The target was the sulfur relay protein TusB/DsrH from Halieaceae.

Target sequence: MLLHTLNAGSSTDSFRDCLRSSQSGDAIVLLGDGVYCALANSAARQALDDCPARLLALASDVFAAGIADRVGDVALIDMDAFVALSEFYPRQLAWY

Starting nanobody, numbered sequentially along the chain: EVQLVESGGGLVQAGGSLRLSCVASGIDLDSVSVAWYRQPPGNERDWVATIFREFTSPADSVKGRFTVSRDNAKNTLYLQMNSLEPEDTATYYCWDTLNRIWGQGTLVTVSS

Predicted structure:
Amino acid sequence: MLLHTLNAGSSTDSFRDCLRSSQSGDAIVLLGDGVYCALANSAARQALDDCPARLLALASDVFAAGIADRVGDVALIDMDAFVALSEFYPRQLAWY
Amino acid sequence: EVQLVESGGGLVQAGGSLRLSCVASGIDLDSVSVAWYRQPPGNERDWVATIFREFTSPADSVKGRFTVSRDNAKNTLYLQMNSLEPEDTATYYCWDTLNRIWGQGTLVTVSS
Repeated sequence: MLLHTLNAGSSTDSFRDCLRSSQSGDAIVLLGDGVYCALANSAARQALDDCPARLLALASDVFAAGIADRVGDVALIDMDAFVALSEFYPRQLAWY
Repeated sequence: EVQLVESGGGLVQAGGSLRLSCVASGIDLDSVSVAWYRQPPGNERDWVATIFREFTSPADSVKGRFTVSRDNAKNTLYLQMNSLEPEDTATYYCWDTLNRIWGQGTLVTVSS
């Protein structure tokens, strides 16, 4: 059970490696530049939606990027929940 | 068939409280991410709060005033709204982020 943090755009090796590494029971949290991968009707979003991991995005980064009305129905979490998730998951991978 | 049904909306004076319910059928709420959204009159739908597992995330505009909880035995999501303000007036929707299912919505009106 892995927590993935994805801070990279969809054209990067990190994006592809994150998706390839994900398994059922994992979670992917989009943050930083990674929040753009959540844009509705994008190829990146479709790839993430097809992934077995649960998709989440850090609300503060989505709002700071000005895309909150364009990420559709992605599950938003605040920083407190993100910290709690990081304590819950025993193993974590950070993707840049 | 997955369904989400909201209830508990109504008219309340500023400073008052309401508790909204979202009853789910066809899914186990414990296994999915569920969120509350609201649509103020004439405006776009805004994120209010998310629950995923035991972790809850309120939006900054409602933090400290609204609390999300879940009753697994009743397969029901709750939104406890305290210290209501006129700007909280909206139709409130529950949303299953995994199955992409919205409820019908329940109207909350906060009068000054």

All structures and changes in binding described here were computed, and none was measured.

The first step, S31F/T50D, ranked far worse than the starting design. The binder's Ser31, in CDR1, had made a backbone hydrogen bond to the target's Arg54, and Thr50, in CDR2, had bonded to the backbone of the target's Leu76. The variant could not be docked reliably. A charge beside a hydrophobic residue may have been costly, but so may the added ring.

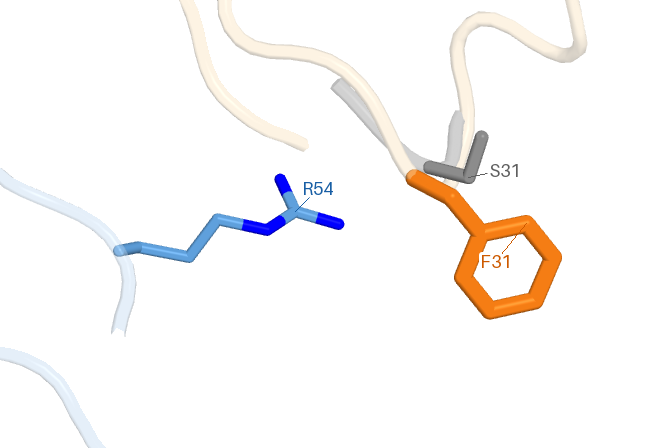
S31F near the target's Arg54, laid onto the earlier pose, with the old side chain gray, the new one orange and target residues blue. Here and below, any dashes link polar atoms that lie close in one sampled model; a bond that most other predictions lack is treated as absent in the text.

L98F, in CDR3, left the ranking essentially unchanged. Leucine had only grazed the target's Arg54, whereas phenylalanine packed against it. The closer contact brought no predicted benefit, and Leu98 stayed.

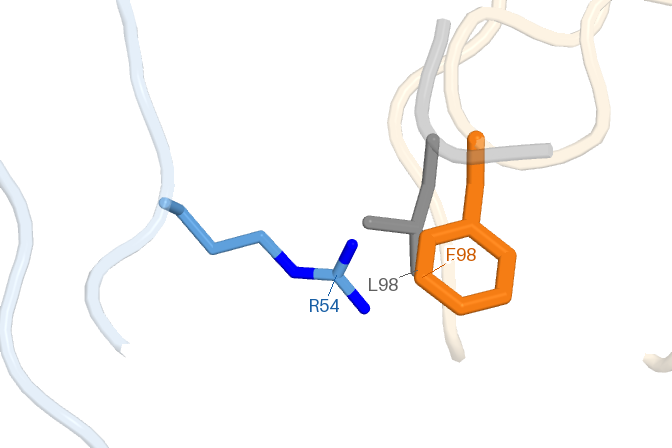
L98F beside the target's Arg54.

S31D/R53M was predicted to improve binding and became the baseline. Asp31 kept the backbone hydrogen bond to the target's Arg54, and Met53, in CDR2, lay against the target's Phe88 as arginine had. The contacts therefore did not explain the gain. Methionine may suit an aromatic neighbor without the cost of shielding a charge from water, and aspartate may be attracted to Arg54, but neither was tested alone.

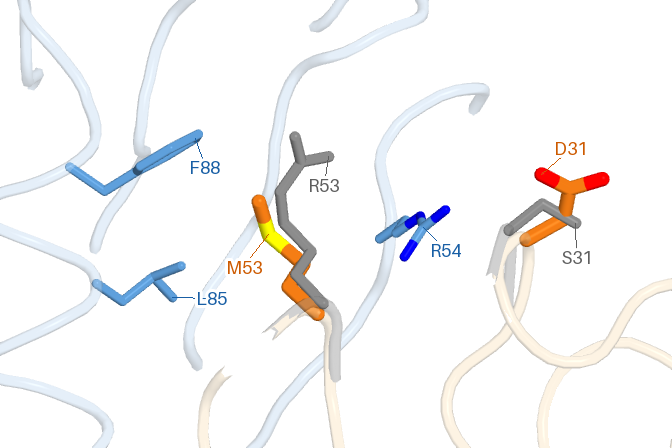
S31D/R53M with the target's Arg54, Leu85 and Phe88.

V32W/T50F/F52L was far inferior by the score. Val32, in CDR1, had been at the fringe of the target's Arg54, Thr50 had bonded to the target's backbone, and Phe52, in CDR2, had rested on the target's Arg54, Leu56 and Leu85. No dependable complex emerged. Crowding by the new rings, loss of the threonine hydroxyl and poorer coverage by leucine were all possible causes.

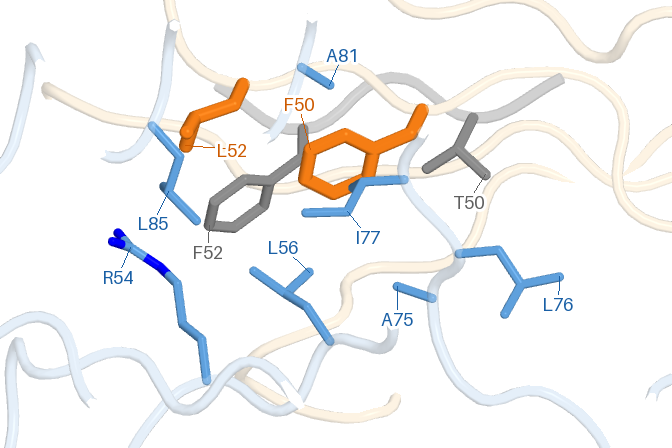
F52L and T50F among target residues including Arg54, Leu56, Leu76 and Leu85.

F52Y/T97S/R100H ranked better and was carried forward. Tyr52 preserved the packing of phenylalanine and added a hydrogen bond to the target's Tyr89, as its hydroxyl allows. In CDR3, Ser97 largely withdrew from the target's Ala75, while the binder's Trp95 settled against that residue and lost its bond to the backbone of the target's Asp73. Arg100 had formed salt bridges with the target's Asp49 and Asp73, but close to the like-charged Arg45. His100 instead hydrogen-bonded to Asp73. Both the tyrosine bond and relief of repulsion may have contributed.

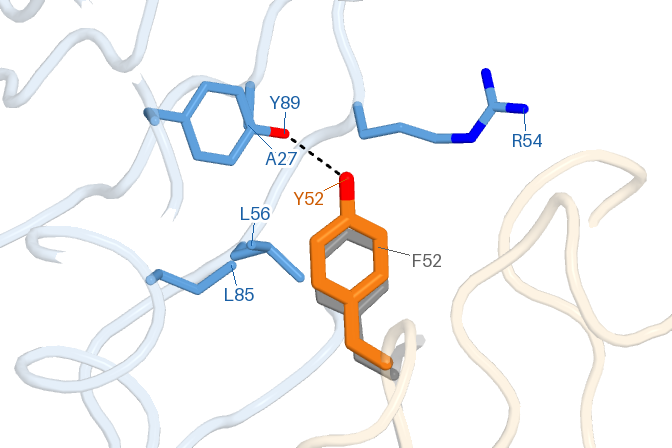
F52Y with the target's Ala27, Arg54, Leu56, Leu85 and Tyr89.

With S33M/Y52L, the design ranked far below the baseline and had no credible binding mode. Ser33, in CDR1, had lightly touched the target's Leu56 and Ala75, where methionine may have lacked room. Leu52 could supply neither the flat ring of tyrosine nor its bond to the target's Tyr89.

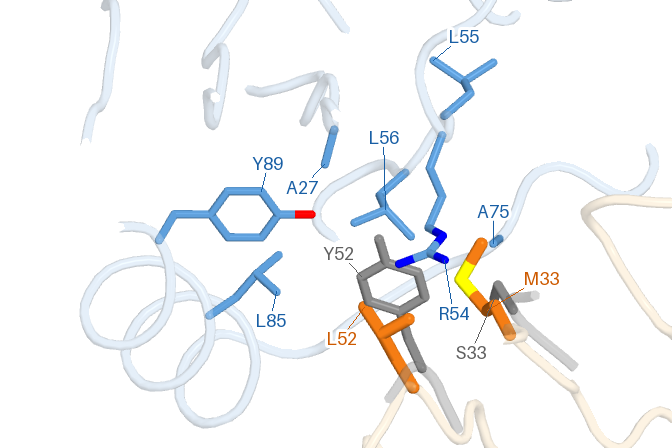
Y52L and S33M near target residues including Arg54, Leu56, Ala75 and Tyr89.

S97P was predicted to impair binding. Like serine, proline made only glancing contact, now with the target's Asp73 as well as Ala75, but the binder's Trp95 no longer packed on Ala75. Proline restricts the backbone and lacks an amide hydrogen, so it may have disturbed the shape of CDR3.

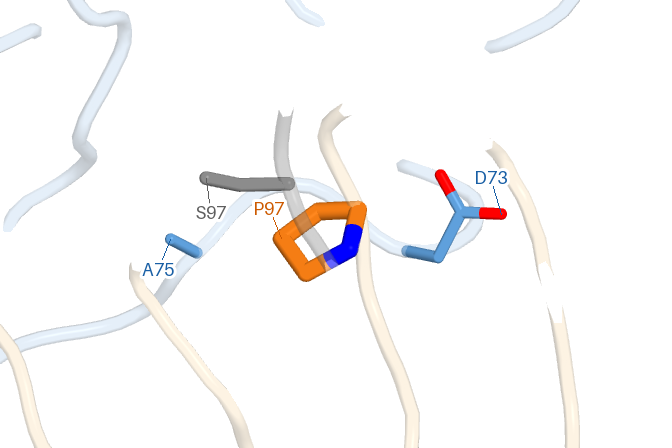
S97P beside the target's Asp73 and Ala75.

The step D31E/T56S/S57P ranked much worse, leaving the complex unresolved. In CDR2, Thr56 had been marginal to the interface, but Ser57 had packed against the target's Ile77 and Asp78 and hydrogen-bonded to both the backbone and side chain of Asp78. Proline can donate no such bonds. That was a plausible cause, although the longer Glu31 might also have upset the contact with the target's Arg54.

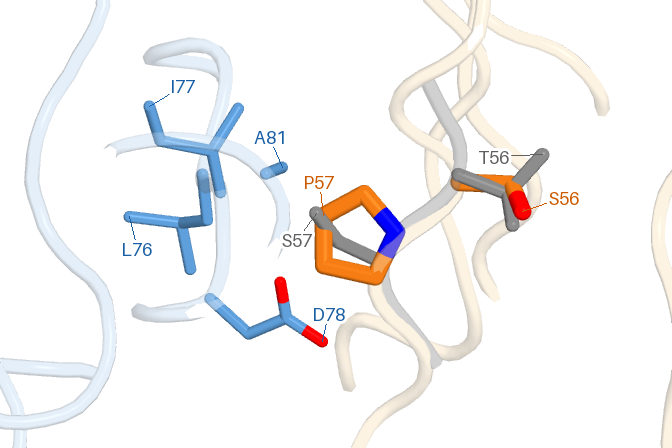
S57P and T56S laid onto the earlier pose, with the target's Leu76, Ile77, Asp78 and Ala81.

M53K/H100R proved far inferior to the baseline by the score. Lys53 still packed on the target's Phe88, and Arg100 exchanged histidine's bond to the target's Asp73 for a salt bridge with Asp49. The binder's Trp95 regained its bond to the Asp73 backbone but left Ala75, and Leu98 closed on the target's Arg54. These gains evidently did not compensate. Both substitutions restored positive charges whose removal had accompanied earlier improvements, suggesting that at least one site was better left uncharged.

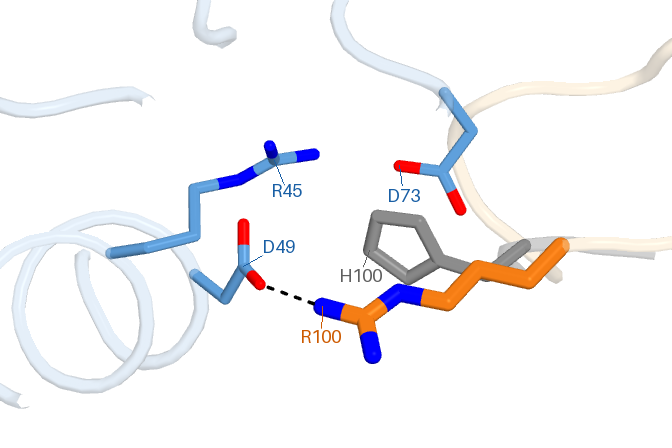
H100R with the target's Arg45, Asp49 and Asp73.

A large drop in rank followed T50I/P58N/W95N, and the binder's placement became uncertain. Isoleucine kept the branching of Thr50 but lacked the hydroxyl for bonding to the target's Leu76 backbone. Pro58, in CDR2, had scarcely reached the target's Asp78, though it may have stiffened its own loop. Trp95 had covered the target's Asp73, Val74 and Ala75. The step could not show which loss mattered.

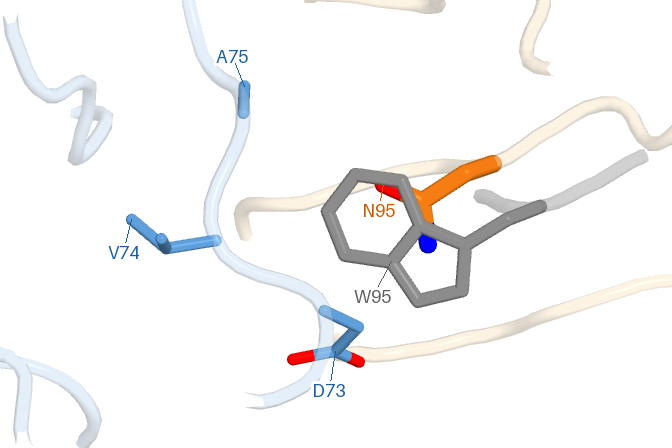
W95N near the target's Asp73, Val74 and Ala75.

S57N ranked worse, and the binder was modelled in a different pose. Asn57 lay loosely near the target's Ala68, Asp69 and Gly72, away from the Ile77 and Asp78 that serine had engaged. Since asparagine can also form hydrogen bonds, the original site probably depended on the small size and geometry of serine as well as its polarity.

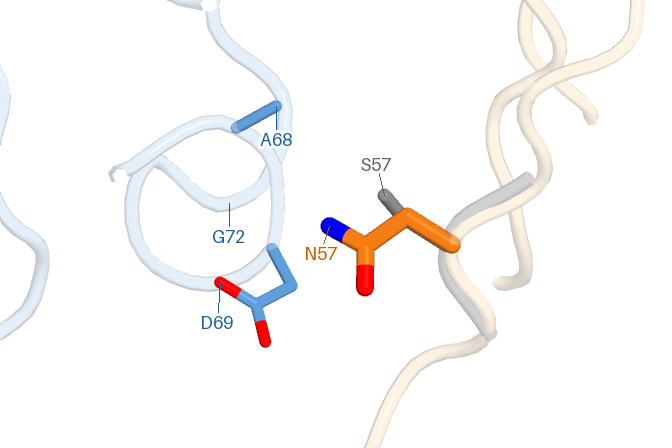
S57N with the old binder laid onto the new pose, showing the target's Ala68, Asp69 and Gly72.

D31N/S57E/L98M was predicted to impair binding severely and yielded no trustworthy pose. In the baseline arrangement, Glu57 would have brought a longer, negative side chain against the target's Asp78. Asn31 removed a charge near the target's Arg54, and Met98 altered a slight contact with the same residue. Repulsion at position 57 was a reasonable explanation, though not an isolated one.

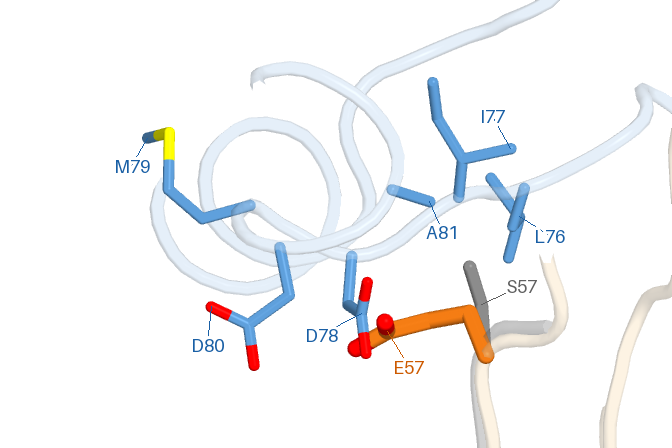
S57E laid onto the earlier pose, beside the target's Leu76 through Ala81.

T56V made no appreciable difference to the score, and threonine was retained. Both side chains merely brushed the target's Asp78 and Ala81, so this hydroxyl, unlike that of its neighbor Ser57, appeared dispensable.

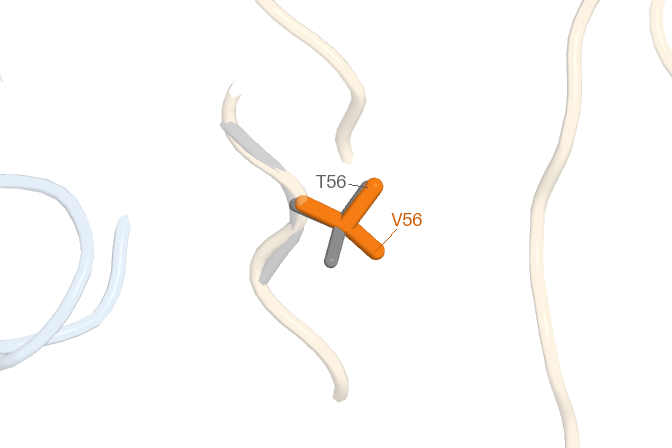
T56V, with no target residue close enough to be drawn.

Y52L/L98H ranked far worse and gave no convincing complex. Leu98 had only skirted the target's Arg54, whereas Tyr52 had packed on Arg54, Leu56 and Leu85 and bonded to Tyr89. Leucine at 52 had now accompanied large losses with different partner substitutions, which pointed to a need for the aromatic ring without proving it.

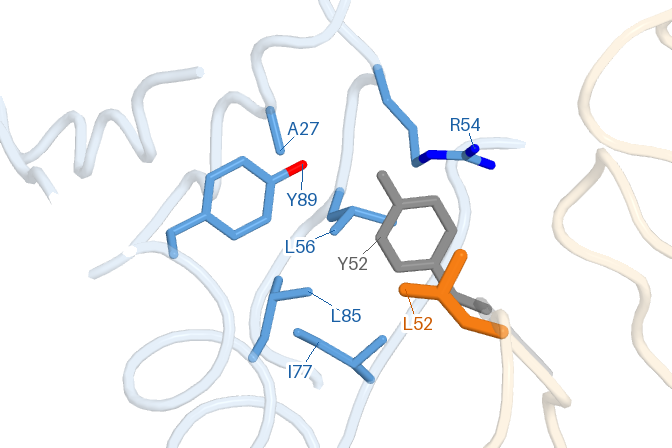
Y52L among target residues including Arg54, Leu56, Leu85 and Tyr89.

For D31E/F55L/S57E, predicted binding was greatly impaired, and no pose could be assigned with confidence. Phe55, in CDR2, had lain across Ala84, Leu85 and Phe88 on a target helix, a surface that leucine might cover less well. Glutamate again replaced both Asp31 and the serine facing the target's Asp78, so the importance of Phe55 itself remained open.

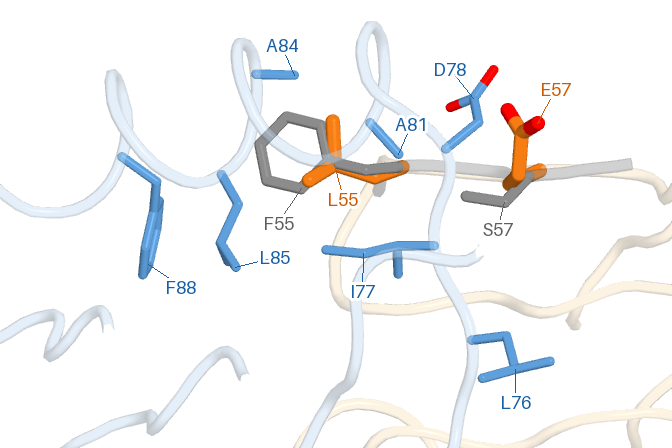
S57E and F55L with target residues including Asp78, Ala84, Leu85 and Phe88.

W95S was far superior by the score and became the baseline. Serine hardly touched the target's Asp73, giving up the tryptophan's packing on Asp73, Val74 and Ala75. However, the binder's Ser97 now packed on Asp73 and Leu98 on the target's Arg54, and the framework residue Glu44 was no longer close to the like-charged Asp69 of the target. The bulky indole had probably kept the surrounding surfaces from seating well. In hindsight, loss of tryptophan alone was unlikely to explain the result of T50I/P58N/W95N.

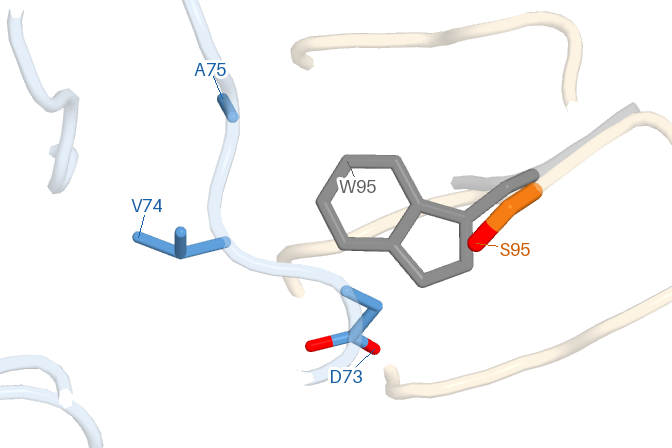
W95S beside the target's Asp73, Val74 and Ala75.

The best design overall carried S31D/F52Y/R53M/W95S/T97S/R100H. It ranked far better than the start and had a confidently predicted interface.

Its sequence was: EVQLVESGGGLVQAGGSLRLSCVASGIDLDDVSVAWYRQPPGNERDWVATIYMEFTSPADSVKGRFTVSRDNAKNTLYLQMNSLEPEDTATYYCSDSLNHIWGQGTLVTVSS

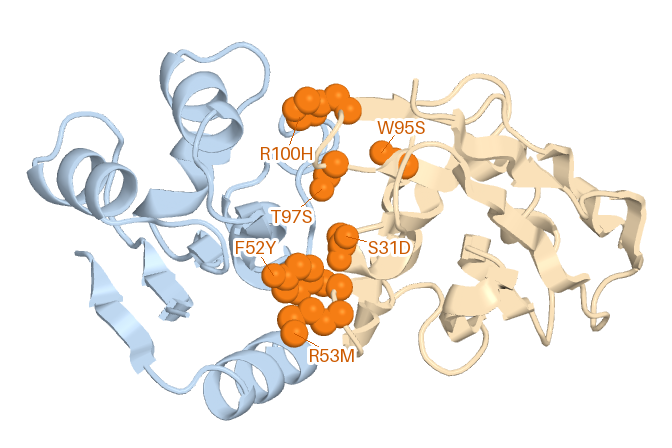
The final complex, with the target pale blue, the binder pale orange and side chains that differ from the start as orange spheres.

Against this target, the predictions favored a binder that paired hydrophobic packing with short polar side chains along the loop from Asp73 to Asp78. The binder's Tyr52 covered the target's Arg54, Leu56 and Leu85 and bonded to Tyr89. Met53 met the target's Phe88, Phe55 lay on Ala81, Ala84 and Leu85, and the framework's Trp47, never varied, rested on Ala59, Phe63 and Leu76. Binder hydroxyls held the loop, with Tyr37 bonding to the backbone of Val74, Thr50 to that of Leu76 and Ser57 to Asp78. The backbone of the target's Arg54 or of the binder's Asp31 took part in a further hydrogen bond between those residues.

Near the target's Asp73, the predictions favored a small residue at binder position 95, with Ser97 and Trp102 packing on the aspartate and His100 bonding to it and to Asp49. Positions 56 and 98 tolerated the single substitutions tried but gained nothing. Single substitutions argued against tryptophan at 95, proline at 97 and asparagine at 57. Combined ones argued, less firmly, against replacing Thr50, against leucine at 52, proline or glutamate at 57, and positive charges at 53 and 100.